# Mutating a nanobody against a transglycosylase SLT domain

A phenylalanine in a loop, just past a helix rich in nonpolar side chains, is the landmark of the site explored here. It belongs to a transglycosylase SLT domain-containing protein from Enterobacteriaceae, and the binder was a 119-residue nanobody. All structures and binding effects described here were predicted, and none was measured.

Target sequence: YVVEPSLILAIMQIESSFNPYAVSSSDALGLMQIMPATAGRDVFRMQGKSGQPSRSYLFDPANNIDVGTAYISKLQN

Starting nanobody: QVQLVESGGGLVQPGGSLRLSCAASGSTSGILAMGWYRQAPGEQRESVASMPIDLPPYYADSVKGRFTISRDNAKNTVALQMNSLKPEDTAVYYCHAIVLIGGRYRFYWGQGTQVTVSS

The predicted pose of the binder on its target:
Amino acid sequence: YVVEPSLILAIMQIESSFNPYAVSSSDALGLMQIMPATAGRDVFRMQGKSGQPSRSYLFDPANNIDVGTAYISKLQN
Amino acid sequence: QVQLVESGGGLVQPGGSLRLSCAASGSTSGILAMGWYRQAPGEQRESVASMPIDLPPYYADSVKGRFTISRDNAKNTVALQMNSLKPEDTAVYYCHAIVLIGGRYRFYWGQGTQVTVSS
């Protein structure tokens, strides 16, 4: 699935100000503000993984973007 | 793969200026954003400035008005002009790039360049 790059960049700017270690009061984590128990678990299920991503997993910028992009792609379909 | 090479770090007195530069090489056609993070000893890496391809540049509140990011698209180079430097700006500065490769987003770091602001 392909998500428009400008949307992904805008999300990171708005959600975290490009801070890979951002944490919201609702436990949204990292560049794309992924919630591990909801969006994170949904994406892990789509990828054939069990459970939900850890905090350290989502604080890795590459992992965070991969999870966030996959989640956005799911919602657009 | 994308490789990022930083330059321009060094030792400077408070109130001084430095210009950091970062050159990207490799699979650079997919670069969507380039920018700078910094990390002081014992702290987490923090965002300093970012230049997304289709958005205005971002600056951390702590550097607004003092730092300016610029990009030379023809050379895949991003620069950070740092003016009015303070001891609190002392850190290793890392270039980063966000790249679309094969339908996947990747995040690359440079190796870092030391900036030290001390009298």

Residues are numbered sequentially along each chain, without an antibody numbering scheme. Every mutation was in the nanobody and was made on the current lead, the best design up to that point.

## 1. Leu32→Tyr and Tyr105→Asp

Leu32 in CDR1 and Tyr105 in CDR3 had no assignable contacts, because the starting design could not be placed reliably on the target. The mutant was predicted to bind worse. Its placement was also uncertain, leaving no structural explanation.

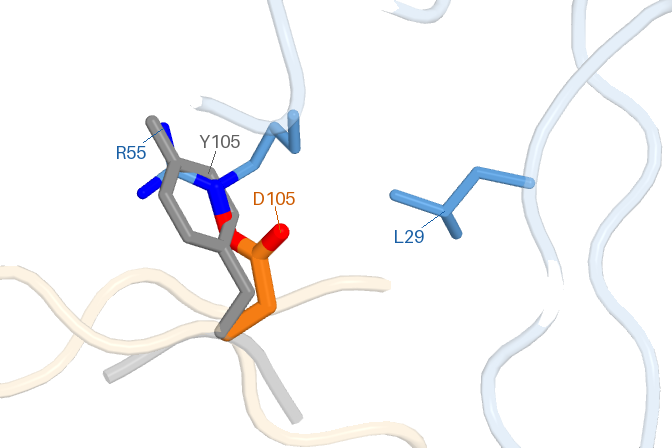
Tyr105→Asp with target Leu29 and Arg55, the old binder laid onto the new pose (old side chain gray, new orange, target residues blue). The close-ups each come from a single predicted structure, whose polar contacts are dashed; the discussion ignores those that don't recur across predictions.

## 2. Asp54→Ser and Phe107→Glu

Asp54 in CDR2 and Phe107 in CDR3 likewise lacked known partners. This pair was predicted to bind more weakly than the start. Again, no dependable pose emerged to show why.

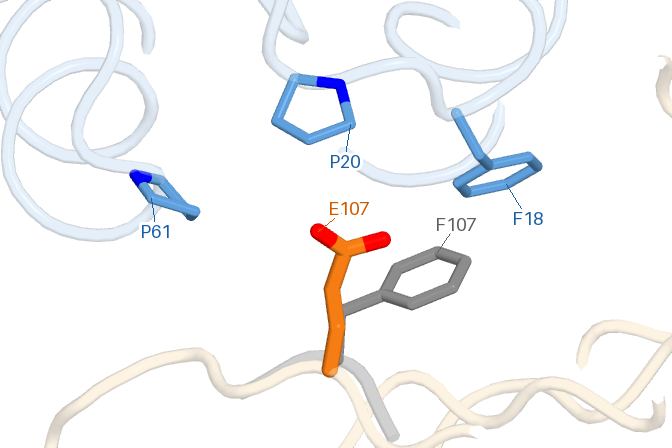
Phe107→Glu with target Phe18, Pro20 and Pro61, the old binder laid onto the new pose.

## 3. Pro52→Asn

Pro52, in CDR2, had no established contacts either. With asparagine there, the nanobody was predicted to bind far better, and it became the current lead.

It now had a credible pose, with Asn52 grazing the target's Leu9 and Phe18. Such light contact hardly explains the gain. Proline restricts the backbone, so its removal may have let CDR2 settle against the target.

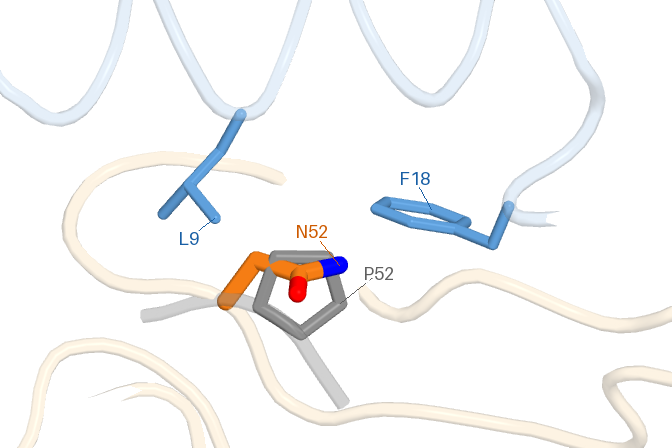
Pro52→Asn with target Leu9 and Phe18.

## 4. Ile53→Trp

Ile53 of CDR2 brushed Ser6 and Leu9 on a target helix. The tryptophan mutant was predicted to bind much more weakly and lost its defined pose. The large indole ring probably did not fit so close to the helix.

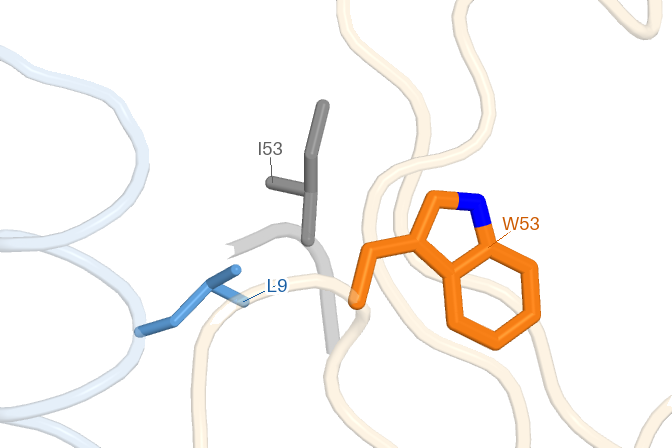
Ile53→Trp with target Leu9.

## 5. Asp54→Tyr

Asp54 lay near the target's Glu4, putting two negative charges together. Predicted binding was far worse with tyrosine, and the placement became unreliable. Any relief from repulsion was perhaps outweighed by the ring's bulk.

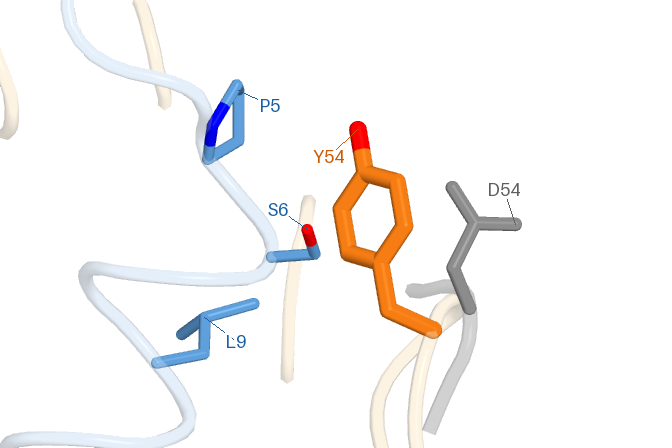
Asp54→Tyr with target Pro5, Ser6 and Leu9.

## 6. Asp54→Gly and Arg104→Lys

Asp54 still sat beside the target's Glu4, while Arg104 in CDR3 formed a salt bridge with the target's Asp66. The mutant was predicted to bind more tightly and became the current lead, with both mutations carried forward.

Lys104 kept the salt bridge, Gly54 lightly touched target Ser6, and Asn52 now packed against target Leu9. Glycine plausibly removed the repulsion without adding bulk, although neither mutation was tested alone.

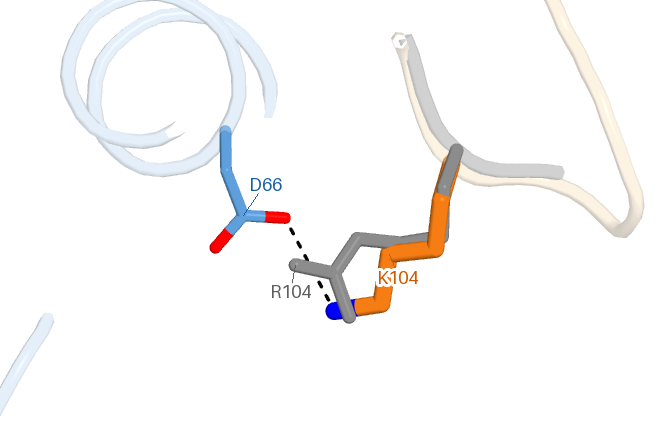
Arg104→Lys with target Asp66.

## 7. Leu55→Glu and Tyr105→Met

Leu55 in CDR2 rested on the target's Leu9 and Ala10, and Tyr105 on its Ile8 and Ile65. This mutant was predicted to bind far worse, with no trustworthy pose. Putting a charge against a nonpolar patch could have been costly, as could losing the aromatic ring.

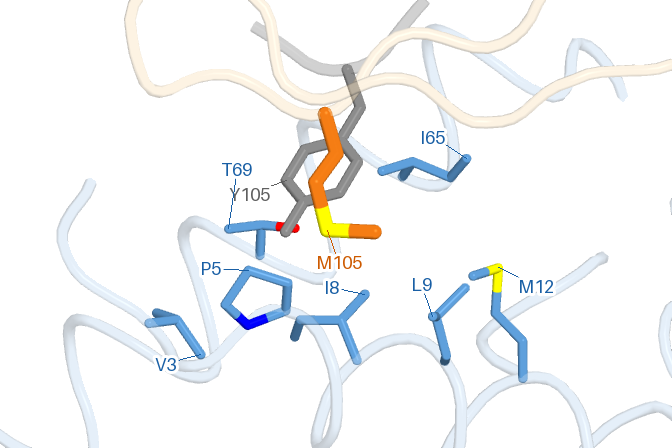
Tyr105→Met with target Val3, Pro5, Ile8, Leu9, Met12, Ile65 and Thr69.

## 8. Tyr58→Trp

Tyr58 in CDR2 lay against the target's Gln13, Ser17 and Phe18 and hydrogen-bonded to the Ser17 backbone. Tryptophan was predicted to make binding much weaker.

Trp58 touched the same residues but lacked the hydrogen bond. Elsewhere, Asn52 gained contact with target Phe18, while framework Gln44 lost contact with target Tyr21. The missing bond and a shifted fit may both have contributed.

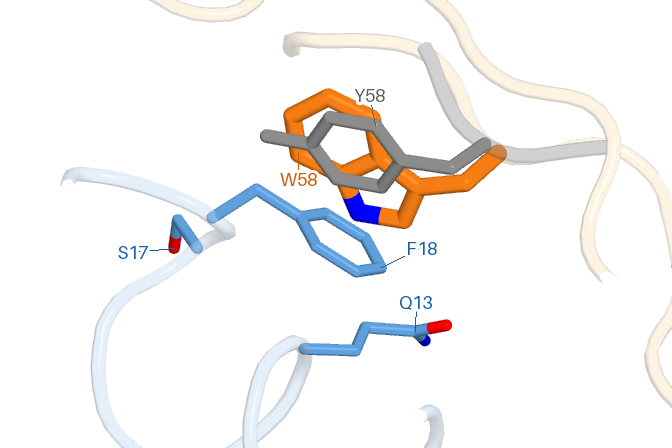
Tyr58→Trp with target Gln13, Ser17 and Phe18.

## 9. Ser50→Asp and Lys104→Ala

Ser50 in CDR2 just reached the target's Phe18, and Lys104 paired with its Asp66. The prediction was for much worse binding, and no clear pose remained. Alanine cannot form a salt bridge, and aspartate is a poor neighbor for a nonpolar ring, so either could have been responsible.

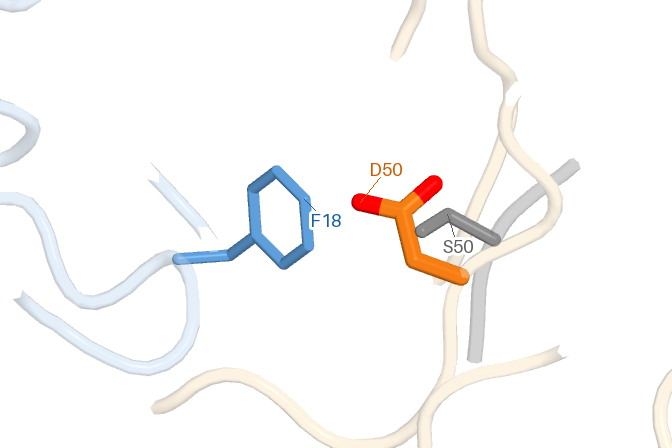
Ser50→Asp with target Phe18.

## 10. Tyr105→Ser

Tyr105 covered the target's Ile8 and Ile65. With serine in its place, the nanobody was predicted to bind far more weakly and could not be placed with confidence. Serine keeps a hydroxyl but has no ring, so this single mutation suggested that the large packing surface mattered.

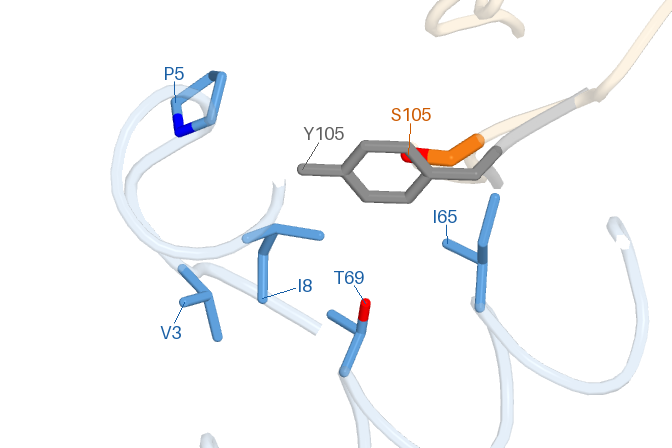
Tyr105→Ser with target Val3, Pro5, Ile8, Ile65 and Thr69.

## 11. Lys104→Ser and Tyr105→Arg

These neighbors supplied the salt bridge to target Asp66 and the packing on target Ile8 and Ile65. The mutant was predicted to bind much worse, and its pose was unresolved. Moving the positive charge one position along apparently could not replace the original pairing of charge and ring.

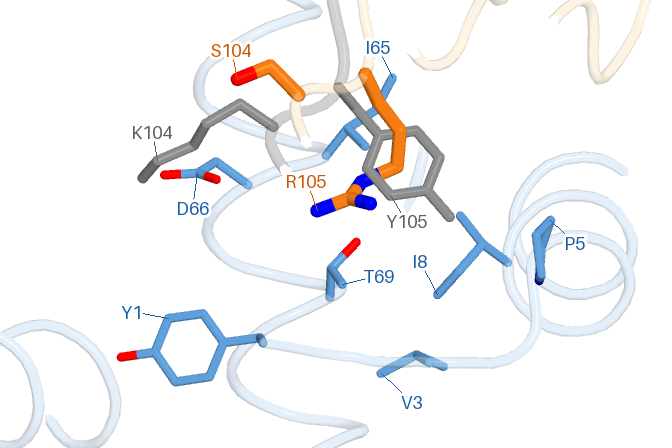
Tyr105→Arg and Lys104→Ser with target Tyr1, Val3, Pro5, Ile8, Ile65, Asp66 and Thr69.

## 12. Gly54→Phe and Leu55→Val

Gly54 skimmed the target's Ser6, and Leu55 contacted its Leu9 and Ala10. Much weaker binding was predicted, with no settled placement. Phenylalanine may have crowded position 54, as suspected for tyrosine, while the shorter valine may have fallen short of the helix.

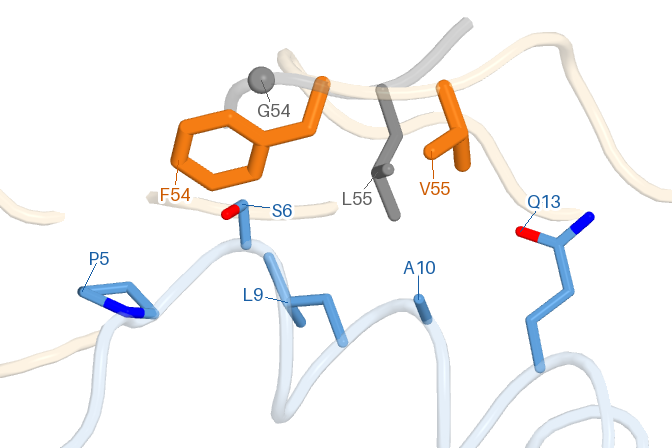
Leu55→Val and Gly54→Phe with target Pro5, Ser6, Leu9, Ala10 and Gln13.

## 13. Tyr105→Phe

This mutation removed only the hydroxyl from the ring lying on target Ile8 and Ile65. The mutant was predicted to bind worse, though the loss was smaller than with serine.

The pose survived, with Phe105 on target Ile65 and Thr69 but off Ile8. The ring seemed to do much of the work, with the hydroxyl perhaps helping to position it.

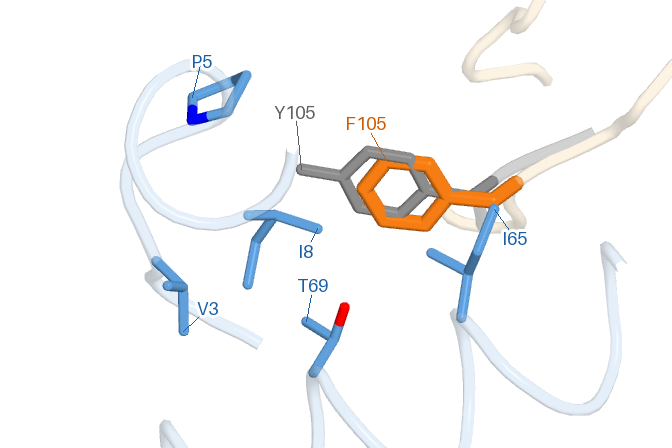
Tyr105→Phe with target Val3, Pro5, Ile8, Ile65 and Thr69.

## 14. Tyr58→Thr and Tyr105→Phe

Tyr58 contacted target Gln13, Ser17 and Phe18, while Tyr105 contacted target Ile8 and Ile65. Replacing both was predicted to bind far worse and left the pose in doubt. Since Phe105 alone had preserved a pose, the extra damage pointed to Thr58, which was probably too short to stand in for tyrosine.

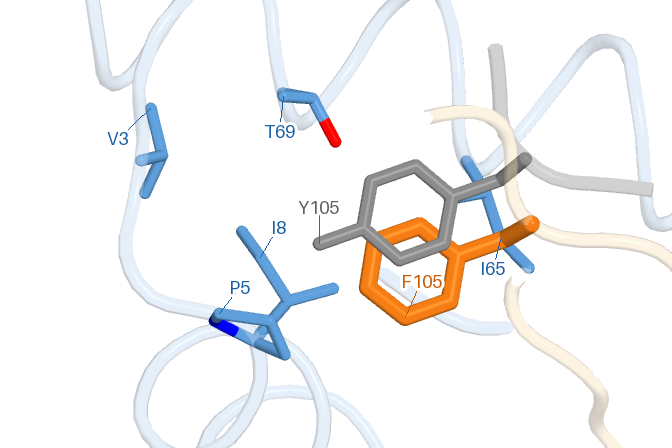
Tyr105→Phe, in the double mutant, with target Val3, Pro5, Ile8, Ile65 and Thr69.

## 15. Ser50→Leu and Tyr105→Leu

Ser50 sat at the edge of target Phe18, and Tyr105 lay across the two target isoleucines. The double leucine mutant was predicted to bind much more weakly and had no convincing pose. Leucine may have been too large at 50 or a poor substitute for a flat ring at 105.

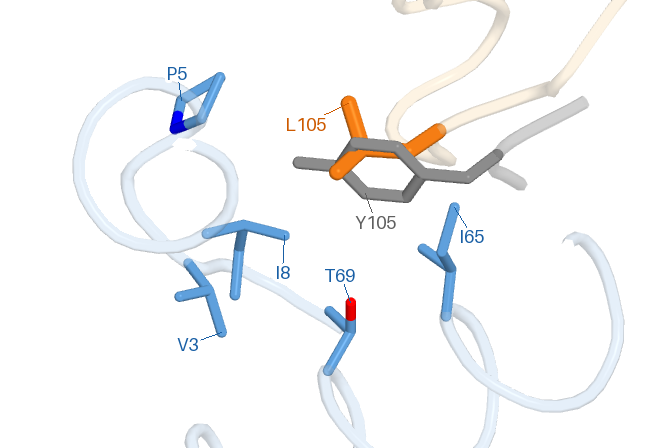
Tyr105→Leu with target Val3, Pro5, Ile8, Ile65 and Thr69.

## 16. Leu32→Ala

Leu32 in CDR1 packed against the target's Pro5. The alanine mutant was predicted to bind better and became the current lead.

Ala32 made only light contact with target Pro5 and Leu9, but other residues gained. Ala33 packed on target Leu9, Ile53 packed on target Pro5, and Tyr105 hydrogen-bonded to the backbone of target Val3. Trimming the leucine probably let the loops sit closer.

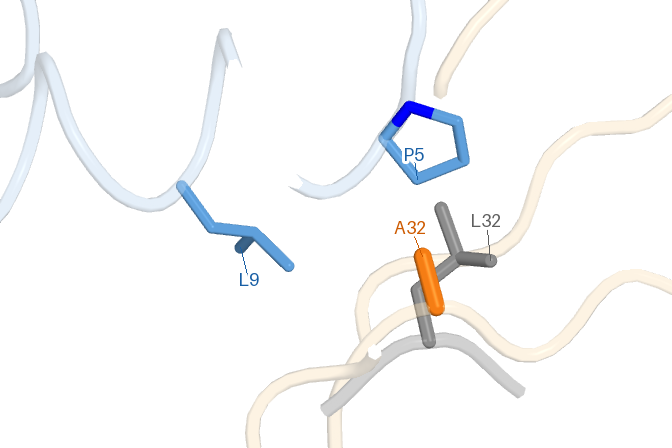
Leu32→Ala with target Pro5 and Leu9.

## What this target wants

The best design overall carried Leu32→Ala, Pro52→Asn, Asp54→Gly and Arg104→Lys. It had a confidently modelled interface and was predicted to bind far better than the start.

Final nanobody: QVQLVESGGGLVQPGGSLRLSCAASGSTSGIAAMGWYRQAPGEQRESVASMNIGLPPYYADSVKGRFTISRDNAKNTVALQMNSLKPEDTAVYYCHAIVLIGGKYRFYWGQGTQVTVSS

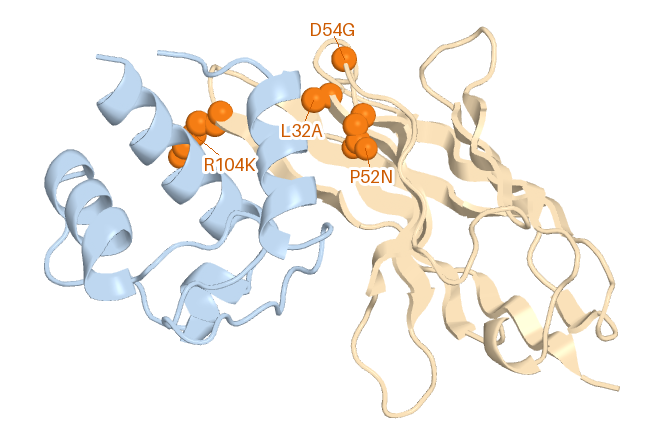
The final complex, with the target pale blue, the binder pale orange and side chains that differ from the start as orange spheres.

The predictions favored close packing along the target helix bearing Pro5, Leu9 and Ala10, supplied by the binder's Ala33, Asn52, Ile53 and Leu55. They preferred small residues at binder positions 32 and 54, and asparagine over proline at 52.

In CDR3, they favored tyrosine at 105, which finally contacted target Val3, Pro5, Ile8, Ile65 and Thr69, beside a positive charge at 104 for target Asp66. The nonpolar Ile98 covered target Met12 and Ile65, and Phe107 covered target Leu31, Pro61 and Ala62, though neither was tested alone.

Around target Phe18, tyrosine was preferred at binder position 58, where it packed on Gln13 and Phe18, although its Ser17 hydrogen bond was not seen in the final model. The unmutated framework also took part: Tyr37 bonded to the Phe18 backbone and touched Pro20, Ser47 met Phe18, and Gln44 met Tyr21.

The predictions argued against bulky rings at binder positions 53 and 54 and against replacing Tyr58 or Tyr105. More tentatively, because the evidence came from paired mutations, they disfavored a negative charge near target Glu4, losing the positive charge at 104, and changing Ser50 or Leu55.